Engineer: The target is a DUF4352 domain-containing protein from the Rhizobium/Agrobacterium group, and the design is a 91-residue minibinder.

Target sequence: MMKHFAVFLMTTVLATNAQSAEEPVQGAKTWSYSCVKVTELENFKAEGPSFKINNLSVIEKKAFTAKPLTQLVVTFSVVNRSNENAYLSADVLALGKDSLPLAALSANPPFDLIAPGSTDTVKGDTFVQAGTLAKADLICYRFGGTALPETVAN

Starting design: MDLEEIRRHFERVAKKRGYTKKQTRKLFAALDEVEEAIRKELEEGGDYFVTKMTDNIALIFVGDNSYFFDFQEGSPLFSSKGKRVLADLNE

Predicted complex (target, then binder):
């Protein structure tokens, strides 16, 4: 006798073909959030075939306001590793203890497009209650942007 | 932003992003919870504060609690103190 079939239900796994898992593409589904500990921002990097993203900086600085508000400023560097113009943005969420949302913002390149082979700074800021960064535990981010031409012919 | 402006923004975003009927109902059920929390907070002499309201995300503080919305997902997020943040994104 032989086992008729030792068949596993497999392979519905690959919702993440190609390197879309780390980088958004135009017309593609939005990336889910990934998080880094505030105490480990220097270790942040994200990389895919089309983009390299590093130098994440989160600072809280004075704002000109009558109440105890400051500005939370998020910046990071994006290298366009492709041979075409590309756009990349990020939605950023600061979480405190128990995953309490403390701040949310969007970061964008200053001119919308990043030239092939070029590096640009993507920046965003928002008003927050003073002391927000000191309460933060995680910085969570989700990249969005244009599809780099996937030579999908496979 | 007052409550009417917040609701108009949510309506505009849902239309712009082509939300289905199910997505729209989920979004506005979550907004109804936030509006009720705002009304209760105001009745108690407290306040609310909209710190971010864009086409992609919103963050609203109501007293000591905060409510985060992500409009980019096909199943919009709603999160507050004590609830899982981003849970709908990872399901």
């Amino acid at each position: 006798m032989m086992k008729h079939f030792a068949v596993f239900l497999m392979t519905t796994v690959l919702a993440t073909n190609a390197q879309s898992a780390e980088e958004p593409v135009q017309g593609a589904k939005t990336w889910s959030y990934s998080c880094v500990k505030v105490t480990e921002l220097e270790n942040f990097k994200a990389e895919g075939p089309s983009f390299k993203i590093n130098n994440l900086s989160v600072i809280e600085k004075k704002a000109f306001t009558a109440k105890p508000l400051t500005q939370l400023v998020v910046t990071f560097s994006v290298v366009n590793r492709s041979n075409e113009n590309a756009y990349l943005s990020a939605d950023v969420l600061a979480l405190g203890k128990d995953s309490l949302p403390l701040a949310a913002l969007s970061a964008n390149p200053p001119f919308d497009l990043i030239a092939p082979g070029s590096t640009d700074t993507v920046k965003g800021d928002t008003f927050v209650q003073a002391g927000t960064l000191a309460k933060a535990d995680l910085i969570c981010y989700r990249f969005g942007g244009t599809a780099l031409p996937e030579t999908v012919a496979n | 932003m007052d409550l009417e402006e917040i609701r108009r923004h949510f309506e505009r975003v849902a239309k712009k992003r082509g939300y289905t009927k199910k997505q729209t109902r989920k979004l506005f059920a979550a907004l109804d919870e936030v509006e009720e929390a705002i009304r209760k907070e105001l009745e108690e002499g407290g306040d609310y504060f909209v710190t971010k309201m864009t086409d992609n995300i919103a963050l609203i503080f109501v007293g000591d609690n905060s409510y985060f919305f992500d409009f980019q997902e096909g199943s919009p997020l709603f999160s507050s103190k004590g609830k899982r943040v981003l849970a709908d994104l990872n399901e």

How does it sit?

Analyst: All structures and outcomes here are computed: likely, but unconfirmed by measurement. The binder's strands lie against the target's, with binder I57, L59, F61 and F68 covering the largely nonpolar target stretch from P101 to L105. Alongside, binder N56 and Q72 hydrogen-bond to target D91, while binder D70 and E73 form salt bridges with target R142.

Engineer: Taking that as the parent sequence, what does N65A+K81D+V85R do?

Analyst: Of these, only V85 touches the target, at P101. The mutant ranks worse. The binder shifts, R85 finds no partner, and binder Q72 loses target D91. Giving up a nonpolar contact may contribute, though the edits can't be separated.

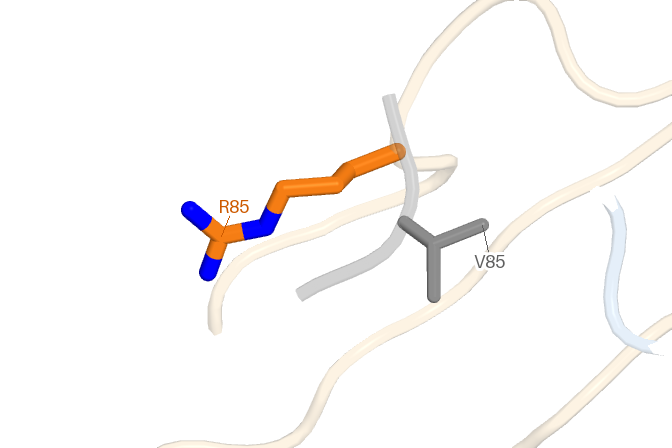
V85R, with no target residue near enough to draw; close-ups show old side chains gray, new ones orange and target residues blue. Only one of the repeated predictions is pictured each time, with dashes for its possible hydrogen bonds; the text counts only contacts that most of the models share.

Engineer: What about D70Y+E73D+L89F?

Analyst: D70 and E73 pair with target R142, and D70 and L89 touch target Y33. The modelled interface deteriorates sharply, leaving no reliable placement. Removing one acid and shortening the other plausibly undermines the pairing with R142.

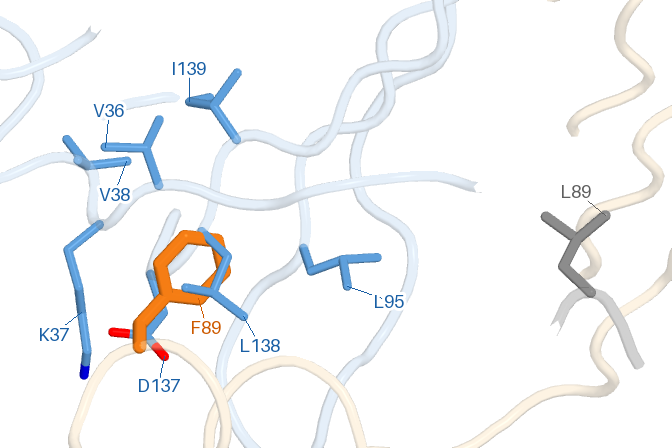
L89F laid onto the parent's pose, near target V36, K37, V38 and L95.

Engineer: And S66L alone?

Analyst: S66 rests against target P101 and hydrogen-bonds to its backbone. The edit is predicted to destabilize the complex severely, and the binder's position becomes uncertain. Leucine can't make that bond and may be too bulky here.

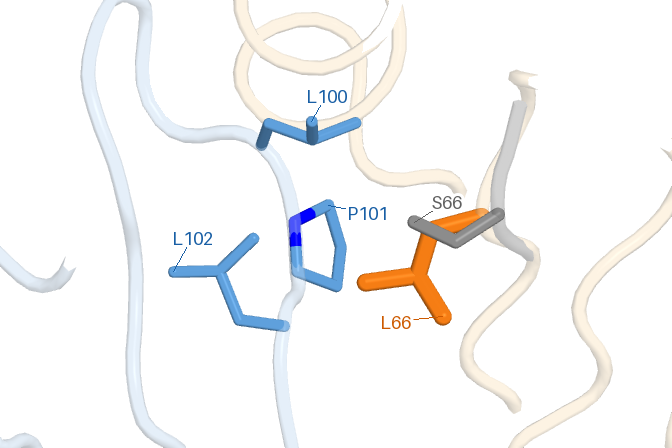
S66L laid onto the parent's pose, beside target L100, P101 and L102.

Engineer: How does F49V+L59Q+Q72R fare?

Analyst: F49 has no stable contact, L59 covers target A103 and A104, and Q72 touches target T30, D91 and R142. This mutant ranks far worse and has no dependable pose. A polar group on the nonpolar patch could be responsible, as could a positive charge beside R142.

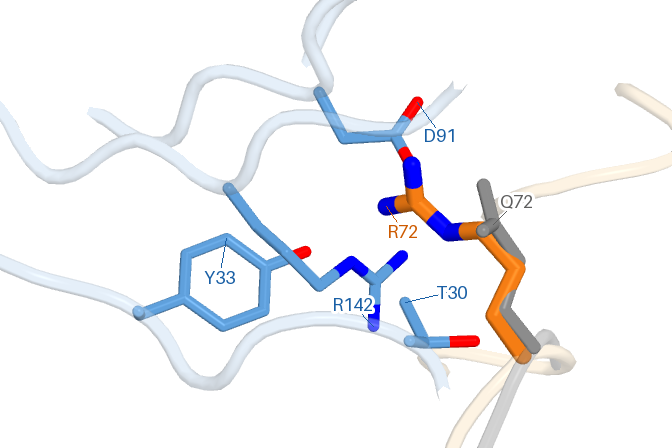
Q72R laid onto the parent's pose, with target T30, Y33, D91 and R142.

Engineer: What happens with R8K?

Analyst: R8 sits in the first helix, making no lasting contact with the target. The modelled interface improves, so R8K enters the parent sequence. The pose shifts, but K8 has no partner either, and the contacts don't explain the gain.

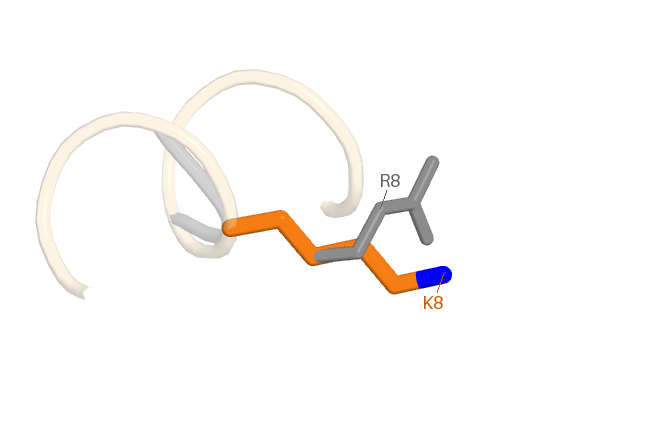
R8K, with no target residue close enough to show.

Engineer: What comes of L3P+M53S+T54S?

Analyst: L3 is in that helix and the others are in a loop, none steadily touching the target. The combination is predicted to stabilize the complex, and all three carry forward. S54 now hydrogen-bonds to target S106. With the pose shifted, binder D47 pairs with target K67, and binder F49 meets target V128 and Q129. This wider footprint may be the benefit, though no single edit can be credited.

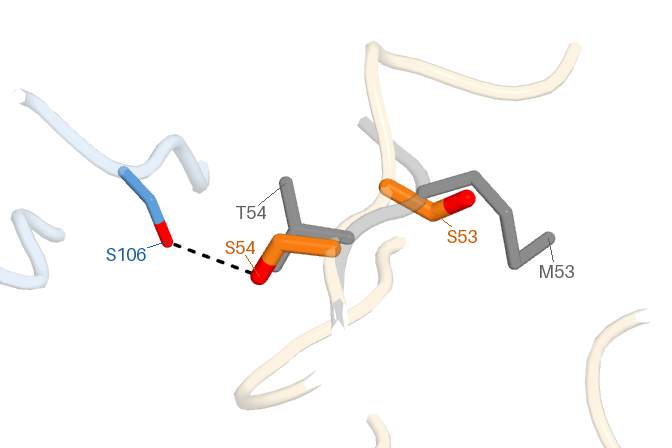
T54S and M53S, with target S106.

Engineer: And K52R+F68I+K83L?

Analyst: In the updated parent sequence, K52 lies against target T126 with a backbone hydrogen bond, F68 touches target W31, L93, P101 and A104, and K83 meets target D98. The mutant ranks much worse. R52 gains a salt bridge to target D125, but I68 no longer reaches A104 and L83 only grazes the target. Isoleucine probably fills the central patch less well, and leucine is a poor partner for an aspartate.

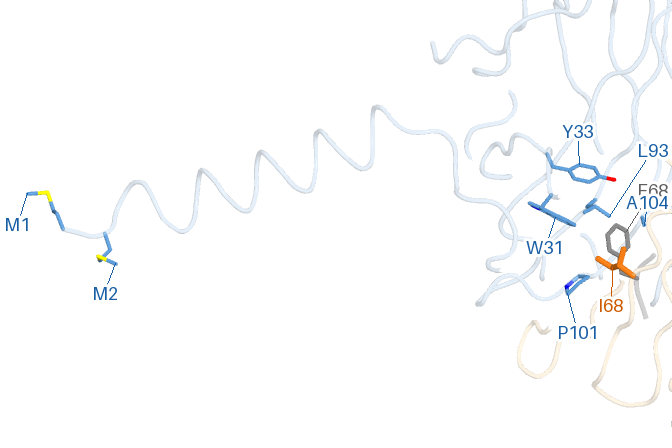
F68I among target W31, Y33, L93, P101 and A104.

Engineer: What does L59M+Y67N+L77Q do?

Analyst: L59 contacts target P101, A103 and A104, while the other two have no steady partner. Here the modelled interface deteriorates. M59 adds target L102, but the binder moves, its K52 losing packing against target T126 and its F68 leaving target W31. Polar replacements at 67 and 77 might also unsettle the binder's own strands.

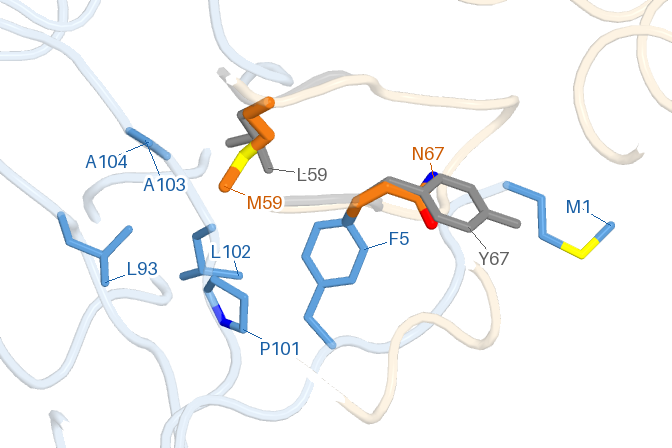
L59M and Y67N, with target L93 and P101 through A104.

Engineer: How about K52E+E73W+F78V?

Analyst: K52 touches target T126, E73 bonds to target S32 and R142, and F78 lies against target W31. These edits are predicted to destabilize the complex. E52 moves to target A104 and L105, and W73 settles against W31 and S32. However, the salt bridge from 73 disappears, V78 loses contact, and binder D70 loses its bond to target Y33. The new packing apparently doesn't repay those losses.

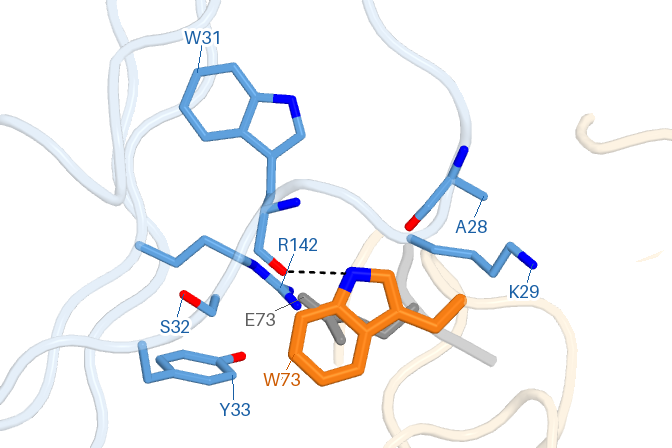
E73W near target W31, S32, Y33 and R142.

Engineer: What of K52S+Q72E+R84Q?

Analyst: K52 again starts at target T126, Q72 leans on target R142, and R84 has no stable partner. The result ranks worse. S52 hydrogen-bonds to the backbone of target A104, and E72 stays against R142 without forming a salt bridge. Another acid near binder D70 and E73 may be unfavorable, but the contacts give no clear cause.

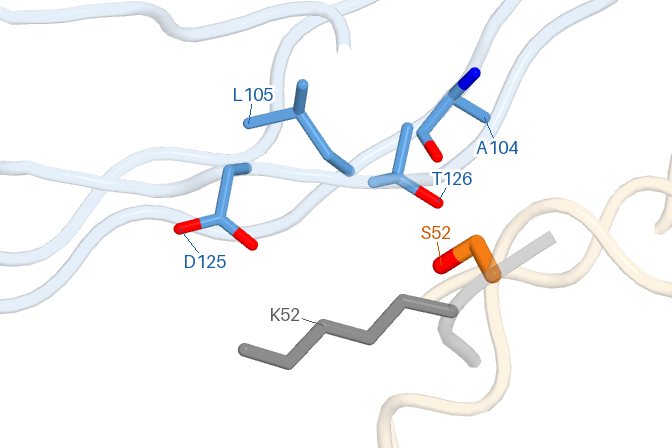
K52S with target A104, L105, D125 and T126.

Engineer: And N56T+Y67W+L86F?

Analyst: Only N56 engages the target, packing against D91 and hydrogen-bonding to it. The modelled interface deteriorates. In a shifted pose, T56 keeps the bond but loses the packing. That may matter, as may accommodating the larger aromatics, neither of which gains a target contact.

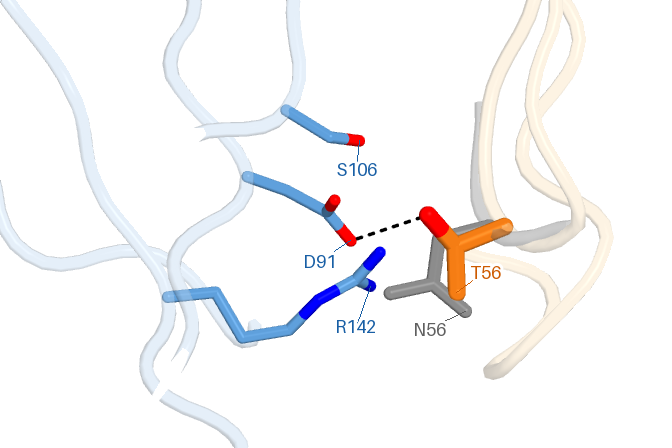
N56T with target D91, S106 and R142.

Engineer: What does F49L do by itself?

Analyst: F49 now spans target L69, V128 and Q129. Leucine ranks worse. It retains only L69, suggesting that the aromatic ring's reach is useful at this edge.

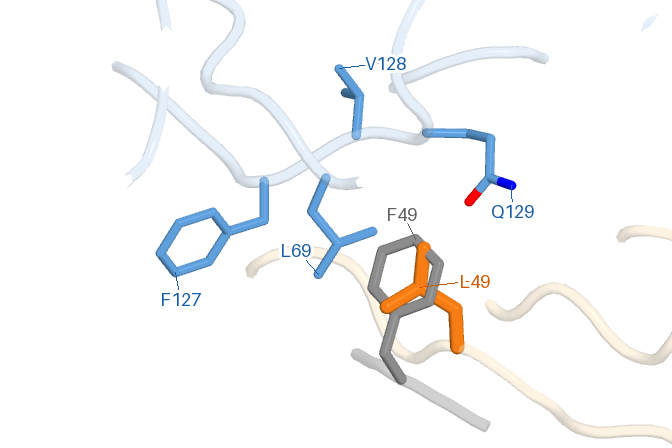
F49L beside target L69, F127, V128 and Q129.

Engineer: How does F68R+D70A+E91K turn out?

Analyst: F68 sits on the nonpolar patch around target L93 and P101, D70 bonds to target Y33 and R142, and binder E91 has no steady contact. A large destabilization of the complex is predicted, with no trustworthy pose. Likely causes are a charge forced into that patch and the removal of an acid that pairs with R142.

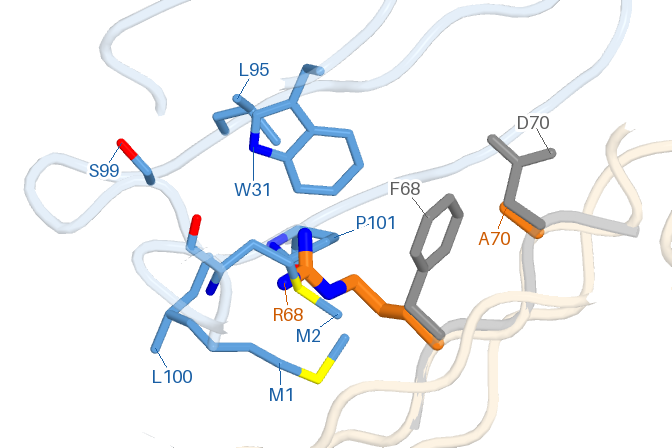
F68R and D70A laid onto the parent's pose, near target W31, L95, L100 and P101.

Engineer: What about R17W?

Analyst: R17 is a helix residue with no regular target contact. The mutant ranks about the same, and the parent sequence stays. Tryptophan also finds no steady partner, which fits a position outside the interface.

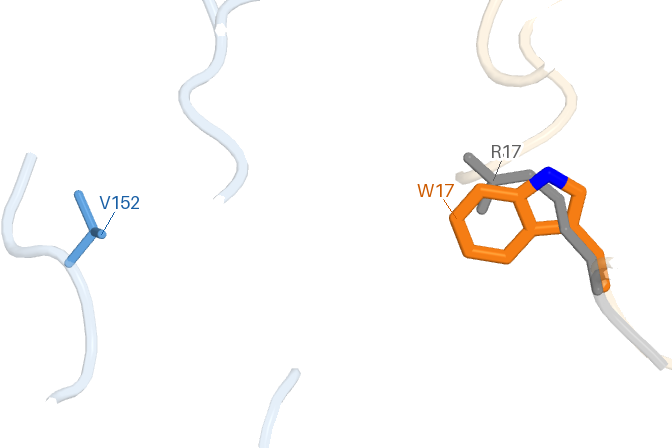
R17W with target V152.

Engineer: And N56R+P76A+R84Q?

Analyst: N56 hydrogen-bonds to target D91, P76 just brushes target K29, and R84 has no firm contact. The modelled interface improves, and all three join the parent sequence. R56 forms a salt bridge with D91 and a hydrogen bond to target S106. A76 has no partner, Q84 skims target D98 through P101, and binder L77 now meets P101 as the pose shifts. The charge pair is an appealing explanation, but R56 isn't tested alone.

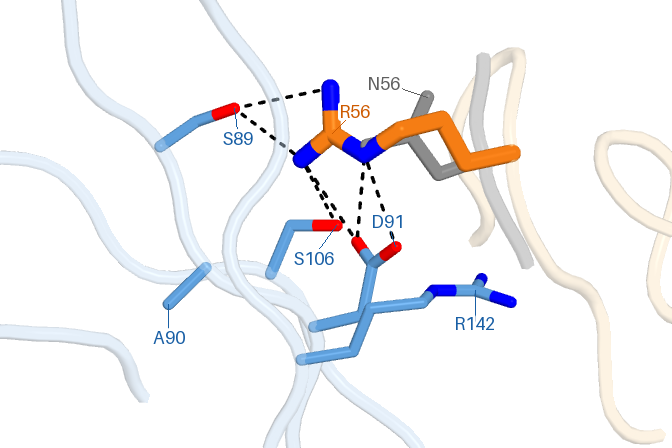
N56R with target S89, A90, D91, S106 and R142.

Engineer: What does K52S do alone on this parent sequence?

Analyst: K52 now only grazes target A104 and T126. The modelled interface is essentially unchanged in quality, so lysine stays. S52 bonds to the backbone of A104, and binder T51 and R56 gain hydrogen bonds, while binder F68 loses target P101. These changes may cancel. This also hints that K52S isn't the main problem in K52S+Q72E+R84Q, although the background differs.

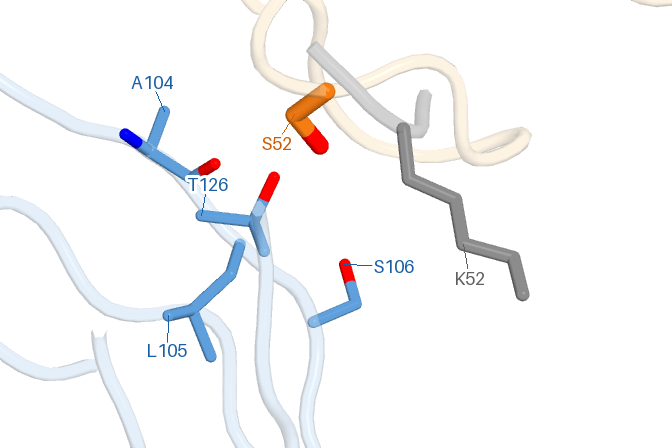
K52S with target A104, L105, S106 and T126.

Engineer: Which design is best overall?

Analyst: The one carrying L3P+R8K+M53S+T54S+N56R+P76A+R84Q. It ranks far better than the start, with a confidently predicted interface.

Final design: MDPEEIRKHFERVAKKRGYTKKQTRKLFAALDEVEEAIRKELEEGGDYFVTKSSDRIALIFVGDNSYFFDFQEGSALFSSKGKQVLADLNE

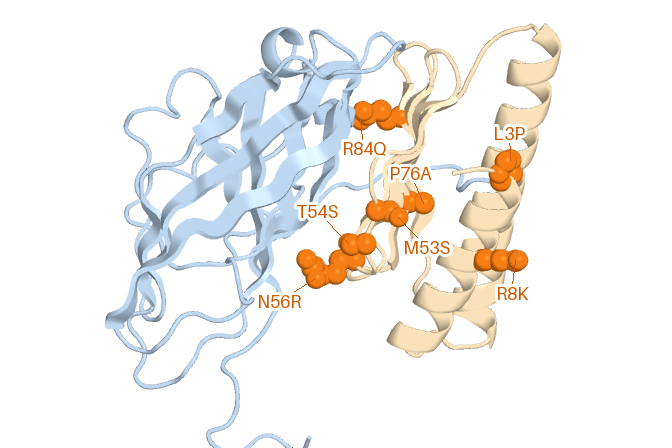
The final complex, with the target pale blue, the binder pale orange and the changed side chains as orange spheres.

Engineer: So what does this target want from a binder?

Analyst: The predictions favor a nonpolar center, with binder I57, L59, F61 and F68 covering target L93 and P101 through L105, and binder L77 also meeting P101. At the edge, they prefer phenylalanine to leucine at binder 49, against target L69, F127 and V128. Around that center they favor matched polar groups: binder D70 and E73 for target R142, binder R56 for target D91, and binder S54 for target S106.

They disfavor leucine in place of the small, polar binder S66. Mutants that put polar or charged side chains at binder 59 or 68, shrink F68, or replace the acids at 70 and 73 also rank worse, though that evidence comes from combined edits. New contacts alone aren't enough, since several mutants that gain them still rank below their parent sequence.